The target is carboxypeptidase Z, from Euteleostomi.

Target sequence: MPNLVICEELNLGYCNDMDYSRTIFPNILGHRSRADAESGPEYLLLSVIHGLLNGECSPEIRLLGCSVVASPCRDDKMIKPCRSTCDALRKDCAHAFEAIDMAWPYFLDCDRFFASKEEGCFDPLAGLKDVRLR

Starting binder sequence: GKKLSERFKKILKAFRKAAAILKALGFDKDIDEDEVEALAKVLGGKSAKELLKIFINFAKNNPDDTDSFLDKLEKLAQ

The structures and binding effects described here are a model's predictions, plausible guesses that have not been measured.

## Trial 1: E50Q and F69L

Upon E50Q and F69L, the complex is predicted to form less readily. In the binder's third helix, Glu50 only grazes the target's Gly13 and Tyr14, while neutral Gln50 rests against Tyr14. In the fourth helix, Leu69 keeps the contact Phe69 makes with target Leu44. Lost aromatic bulk may matter, but the contacts show no clear cause. The starting design remains the template.

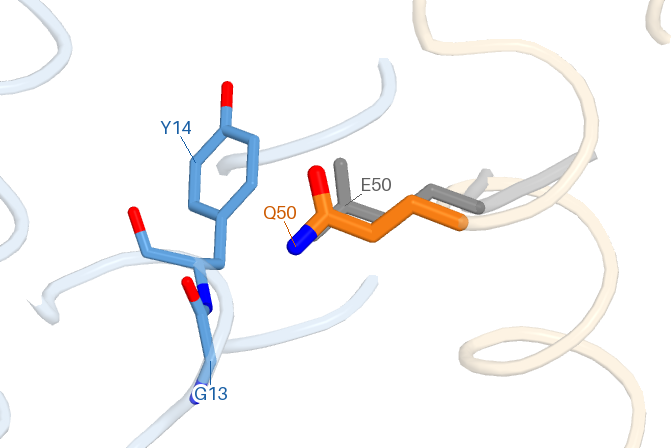
E50Q beside target Gly13 and Tyr14, with the old side chain gray, the new one orange and target residues blue. Here and below, any dashes link polar atoms that lie close in one sampled model; some don't hold up in repeat predictions, and the text doesn't count them.

## Trial 2: S47D and L51M

What S47D and L51M do to predicted binding is strengthen it. Binder Ser47, in the loop before the third helix, has no lasting target contact, whereas Asp47 brushes target His50. Met51 lies against target Ser47 and Val48, as Leu51 does. Flexible methionine may fit that surface better, or aspartate may suit the neighboring histidine or cap the binder's helix. Both mutations enter the template.

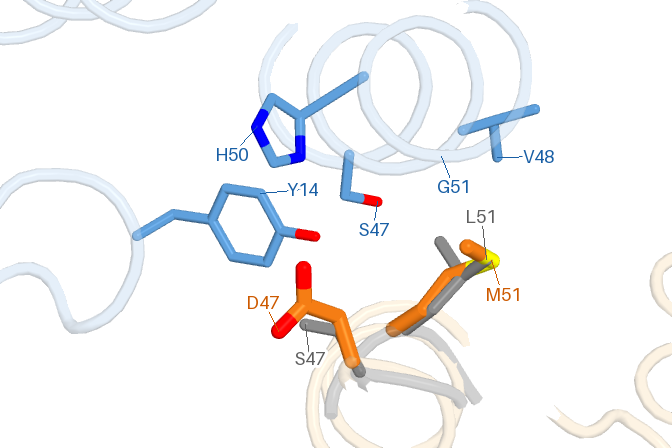
L51M and S47D with target Tyr14, Ser47, Val48, His50 and Gly51.

## Trial 3: A19L and E50M

Binding after A19L and E50M is predicted to be stronger. Position 19, in the binder's first helix, makes no sustained target contact as either residue. The template's Glu50 touches target Tyr14, while Met50 covers Gly13 as well. An uncharged, greasy chain plausibly suits an aromatic ring and exposed glycine backbone, though Leu19 could also help within the binder. Both are carried forward.

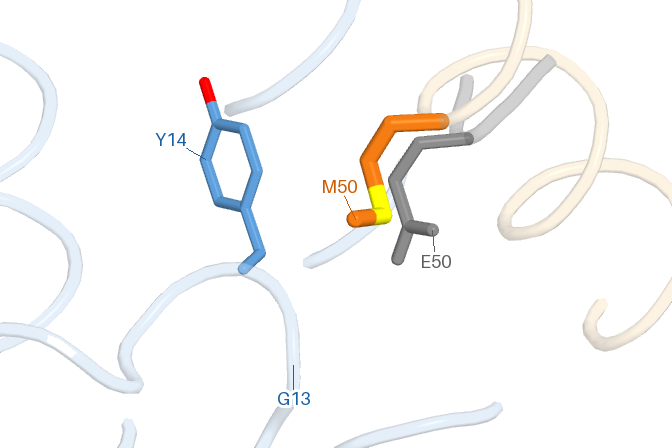
E50M next to target Gly13 and Tyr14.

## Trial 4: F55Y and F58Y

Upon F55Y and F58Y, the modelled complex forms far less readily. Both phenylalanines project from the binder's third helix onto target Leu44, and Phe58 also covers Gly40 and Pro41. The double tyrosine variant cannot be placed reliably on the target, so its contacts are unknown. This snug, nonpolar patch may lack room or a hydrogen-bond partner for an added hydroxyl. The template stays.

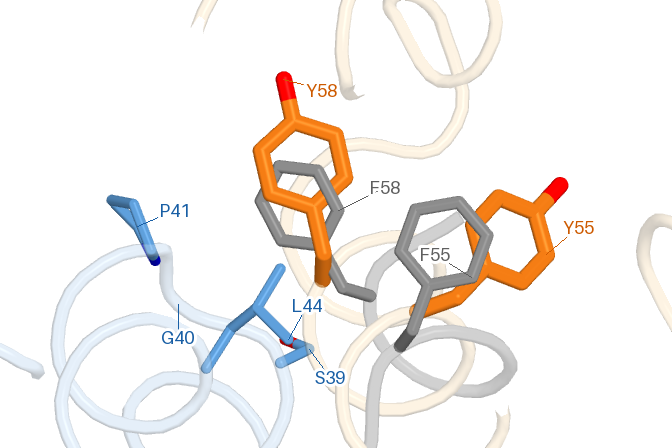
F58Y and F55Y, overlaid on the template's pose, with target Ser39, Gly40, Pro41 and Leu44.

## Trial 5: L4F and M51W

What L4F and M51W do to computed binding is weaken it greatly. Near the binder's N-terminus, Leu4 meets target Ile100 and Asp101, while Phe4 retains only Ile100. Trp51 hydrogen-bonds to the backbone of target Ser47 and reaches Gly51, but gives up methionine's contact with Val48. Binder Ile54 also loses target Tyr14, suggesting that the large indole disturbs nearby packing. Neither mutation is kept.

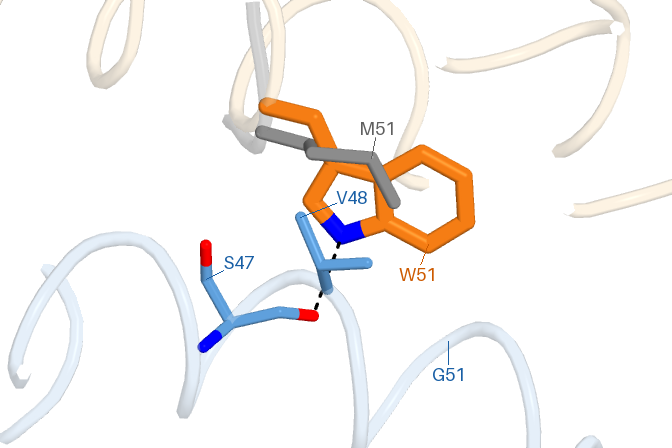
M51W with target Ser47, Val48 and Gly51.

## Trial 6: L4I and F15L

Binding after L4I and F15L is expected to be weaker. Ile4 drops leucine's contacts with target Ile100 and Asp101. Along the same helix, Phe15 spans target Leu44 and Val48, but Leu15 only skims Val48. Elsewhere, binder Leu73 gains Val48 and binder Phe69 loses target Leu45. Reduced hydrophobic cover from the first helix is a likely cause, and the template is unchanged.

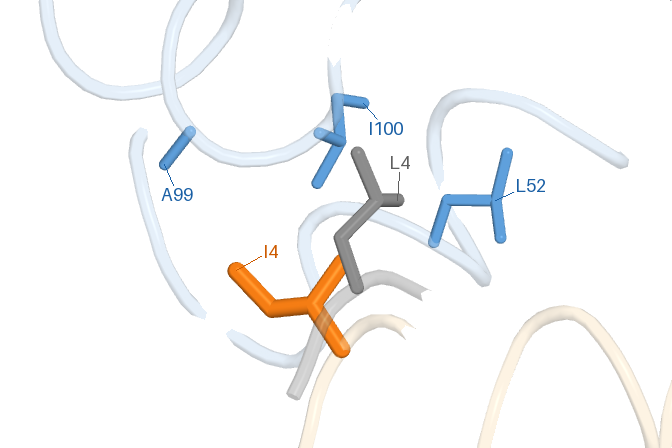
L4I near target Leu52, Ala99 and Ile100, with the old binder overlaid on the new pose.

## Trial 7: I54N and N62D

Upon I54N and N62D, the complex is predicted to form much less readily. Binder Ile54 nestles among target Tyr14, Tyr43 and Leu44. Asn54 loses Tyr14, though it hydrogen-bonds to target Ser47. In the loop after the third helix, Asp62 loses asparagine's hydrogen bond to the backbone of target Ser39, perhaps because a carboxylate cannot donate one.

Binder Asn57 also trades its bond to the target's Glu38 backbone for contact with Ser39, and binder Phe58 leaves Gly40. The new polar contact apparently cannot repay these losses, so the template stands.

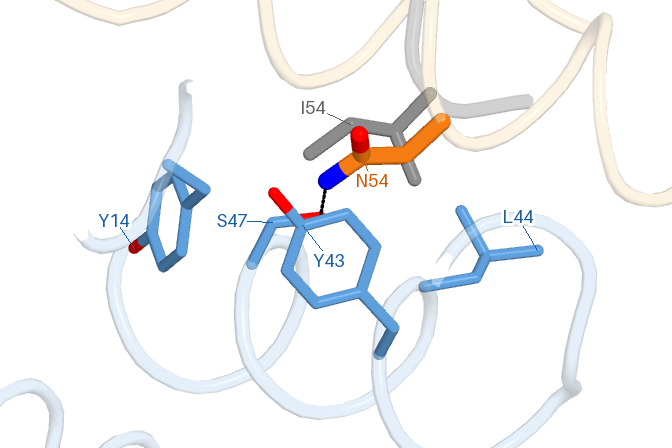
I54N among target Tyr14, Tyr43, Leu44 and Ser47.

## Trial 8: R7M and M50W

What R7M and M50W do to predicted binding is weaken it. In the binder's first helix, Met7 preserves arginine's contact with target Leu52. Trp50 still touches target Gly13 but loses the Tyr14 contact that Met50 makes. The rigid indole may be unable to settle against that ring. Both mutations are dropped.

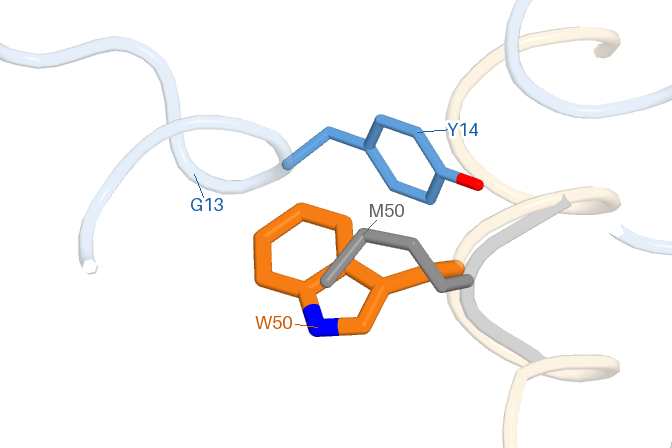
M50W beside target Gly13 and Tyr14.

## Trial 9: M51F and F69G

Binding after M51F and F69G is modelled as much weaker. Phe51 keeps target Ser47 but exchanges Val48 for Tyr14. Gly69 loses phenylalanine's contacts with target Leu44 and Leu45, and the binder shifts on the target. Glycine probably leaves a cavity and loosens the fourth helix, although the ring at 51 may share the blame. The template is retained.

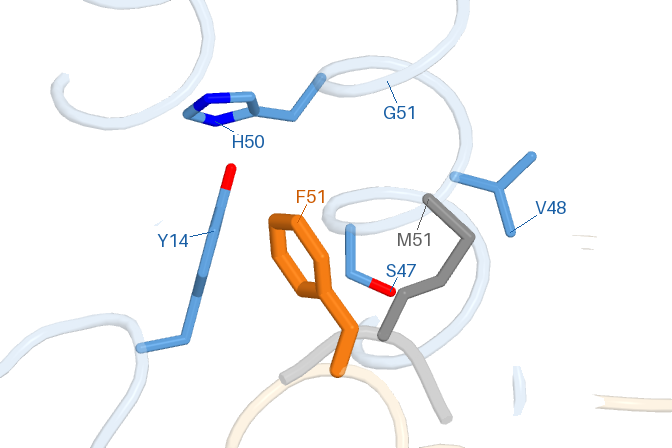
M51F with target Tyr14, Ser47, Val48, His50 and Gly51.

## Trial 10: F8L and D67E

Upon F8L and D67E, the complex is expected to form about as readily. Leu8 takes over phenylalanine's contact with target Leu52, so a ring seems unnecessary there. Position 67, in the binder's fourth helix, stays clear of the target with either acid. Binder Phe69 loses target Leu45 without an evident net cost. With no gain, the template stays.

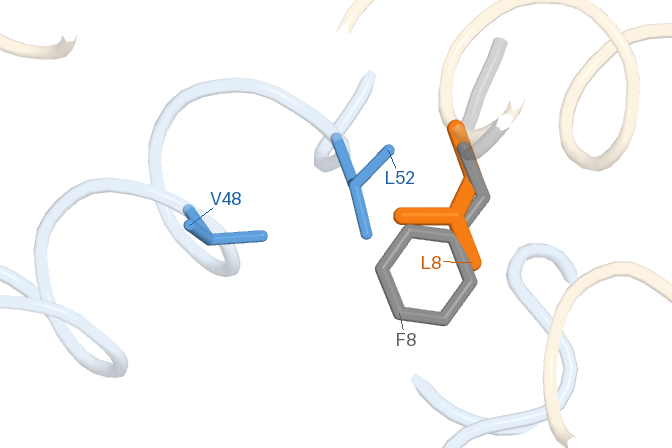
F8L near target Val48 and Leu52.

## Trial 11: D47N and M51Q

What D47N and M51Q do to computed binding is weaken it. Binder Asn47 lies against target Tyr14, replacing aspartate's light touch on His50. Gln51 hydrogen-bonds to the backbone of target Ser47 but loses methionine's packing against Ser47 and Val48. As with tryptophan and phenylalanine, weaker predicted binding accompanies the loss of Val48, suggesting that this nonpolar contact is worth more than the hydrogen bond. Neither mutation is adopted.

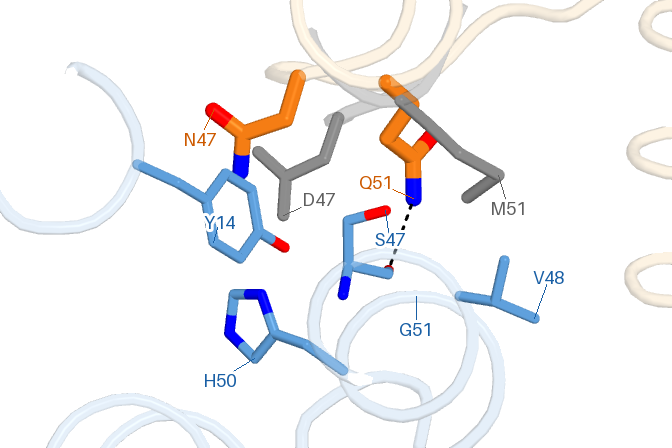
M51Q and D47N with target Tyr14, Ser47, Val48, His50 and Gly51.

## Trial 12: I11V and F58Q

Binding after I11V and F58Q is predicted to be far weaker. In the binder's first helix, Ile11 sits against target Leu52, while shorter Val11 only grazes it and Val48. Gln58 keeps target Leu44, touches Ser39 and hydrogen-bonds to the backbones of Glu38 and Gly40, but loses the ring's packing over Gly40 and Pro41.

Binder Asn57 loses its bond to target Glu38, and binder Asn61 switches from touching Ser39 to hydrogen-bonding with it. These polar contacts seem a poor exchange for hydrophobic cover. The template stands.

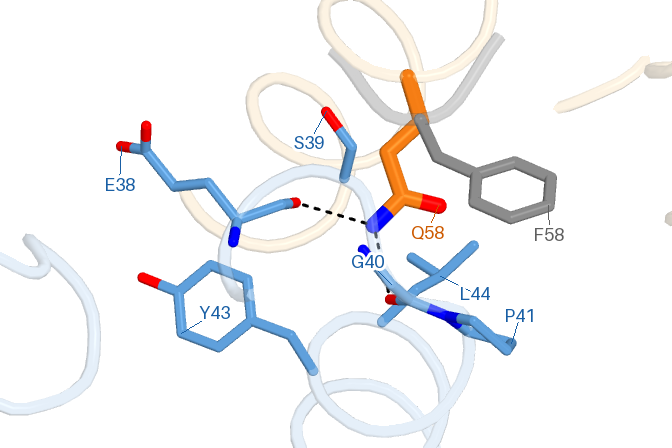
F58Q with target Glu38, Ser39, Gly40, Pro41, Tyr43 and Leu44.

## Trial 13: L4I and I11L

Upon L4I and I11L, the modelled complex forms less readily. Ile4 again loses target Ile100 and Asp101, and Leu11 meets target Val48 in place of Leu52. Binder Leu76 gains contact with target Met102. Both swaps only move a branch point, so side-chain shape probably matters at one or both sites. The template is unchanged.

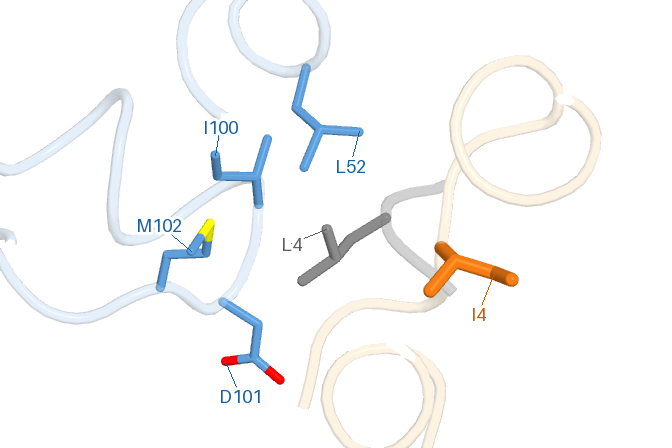
L4I near target Leu52, Ile100, Asp101 and Met102.

## Trial 14: L4Y and F8A

What L4Y and F8A do to predicted binding is leave it about as is. Tyr4 holds target Ile100 but not Asp101, and Ala8 scarcely reaches Leu52. Binder Asn57 and Leu76 pick up target Ser39 and Met102, respectively. Unless these effects cancel, position 8 contributes little. Tolerance of a ring at 4 also points toward M51W as the main problem in trial 5. The template stays.

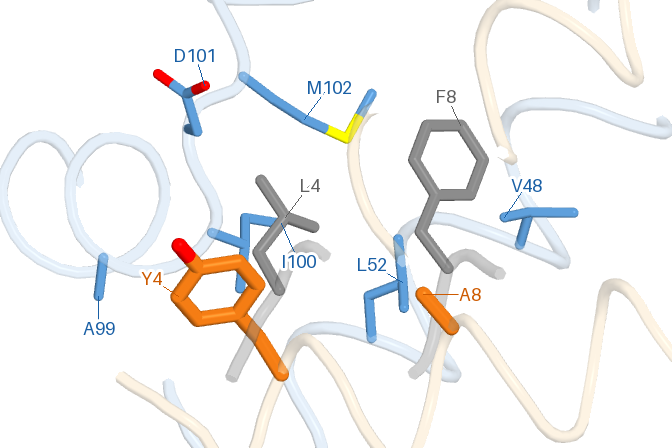
L4Y and F8A with target Val48, Leu52, Ala99, Ile100, Asp101 and Met102.

## Trial 15: F55M and F69M

Binding after F55M and F69M is computed to be much weaker. Met55 keeps target Leu44, and Met69 keeps Leu44 and Leu45 while adding Pro41. Binder Phe15 loses target Val48, but the contacts hardly explain so large a drop. The rigid rings may support the binder's core as well as the interface. Both phenylalanines remain in the template.

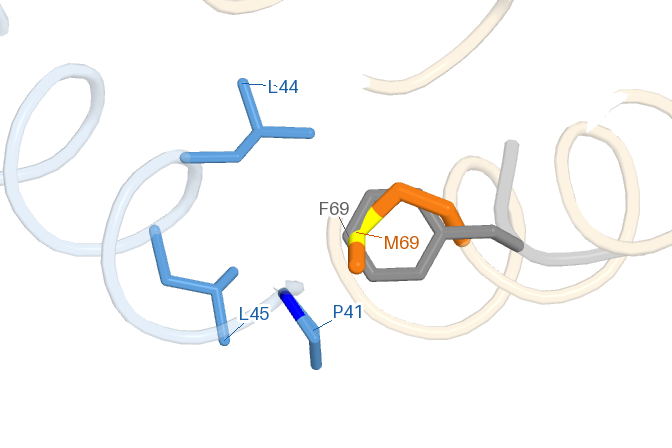
F69M with target Pro41, Leu44 and Leu45.

## Trial 16: A38E and S68A

Upon A38E and S68A, the complex is predicted to form about as readily. These positions lie in the binder's second and fourth helices, and neither engages the target before or after mutation. That likely explains the indifference to an added charge and a lost hydroxyl. Neither is carried forward.

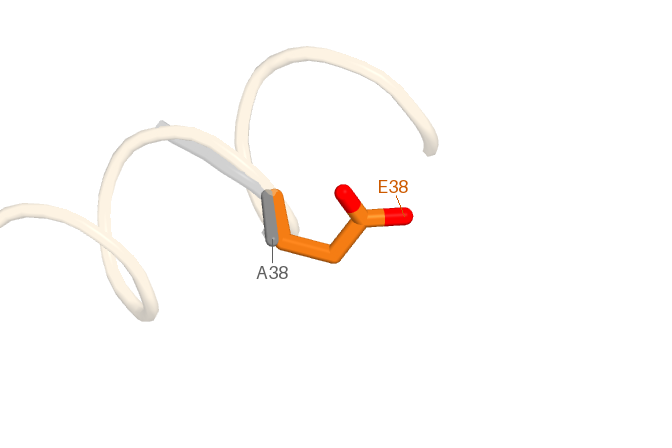
A38E, with no target residue close enough to be drawn.

## Trial 17: R7M and F8V

What R7M and F8V do to modelled binding is leave it essentially unchanged. Met7 maintains arginine's contact with target Leu52, while Val8 reaches it only lightly compared with phenylalanine. Binder Asn57 again gains target Ser39, and Leu76 gains Met102. Since R7M is tolerated here, M50W is the likelier cause of the decline in trial 8. The template stands.

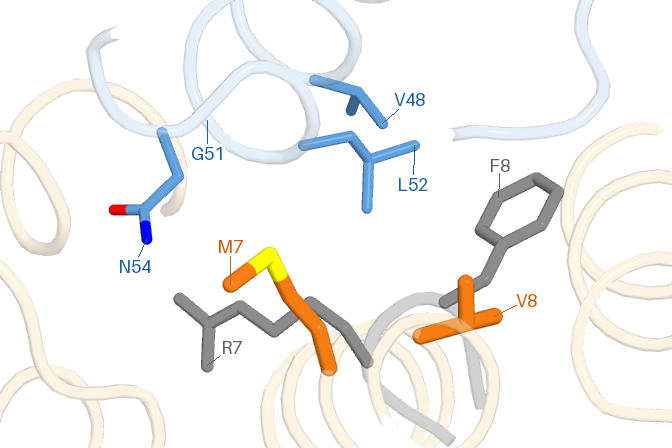
R7M and F8V near target Val48, Gly51, Leu52 and Asn54.

## Trial 18: F8Y and I54L

Binding after F8Y and I54L is expected to be far weaker. Tyr8 keeps phenylalanine's contact with target Leu52. Leu54 retains target Tyr43 but loses Tyr14 and Leu44. Binder Asn57 also loses its bond to the Glu38 backbone, and Phe69 loses target Leu45. Given the earlier tolerance at position 8, I54L is the stronger suspect, implying that this site needs isoleucine's shape as well as its hydrophobicity. Neither mutation is kept.

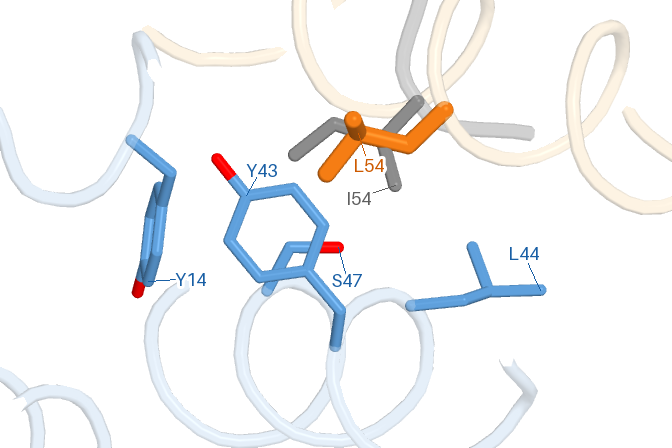
I54L among target Tyr14, Tyr43, Leu44 and Ser47.

## The resulting design and the target's preferences

The best design is the template from trial 3, carrying A19L, S47D, E50M and L51M. It has a confidently modelled interface and is predicted to bind better than the starting design.

Final binder sequence: GKKLSERFKKILKAFRKALAILKALGFDKDIDEDEVEALAKVLGGKDAKMMLKIFINFAKNNPDDTDSFLDKLEKLAQ

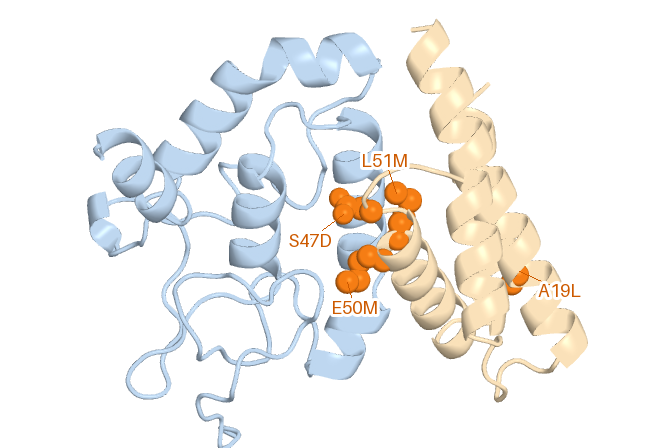
The whole final complex, with the target pale blue, the binder pale orange and side chains that differ from the start as orange spheres.

The predictions favor close hydrophobic cover of the target helix bearing Leu44 and Val48. Phenylalanine is preferred at binder positions 15, 55, 58 and 69, which surround Leu44 and extend over Gly40, Pro41, Leu45 and Val48. Binder position 54 favors isoleucine against target Tyr14, Tyr43 and Leu44. Flexible methionine suits position 50, over target Gly13 and Tyr14, and position 51, over target Ser47 and Val48. Because mutations come in pairs, these individual preferences are inferences.

At the edges, the predictions favor keeping binder Asn57 and Asn62 bonded to the backbones of target Glu38 and Ser39, Ile11 against target Leu52, and a side chain at position 4, such as leucine or tyrosine, that reaches target Ile100. Binder positions 7, 8, 38, 67 and 68 appear more permissive.

The changes to avoid, as modelled, are bulky rings at binder positions 50 and 51, isoleucine at 4, leucine at 54, paired tyrosines at 55 and 58, and smaller or more flexible replacements for the central phenylalanines. Polar substitutions at 51, 54 and 58 are also disfavored, even when they add a hydrogen bond to the target.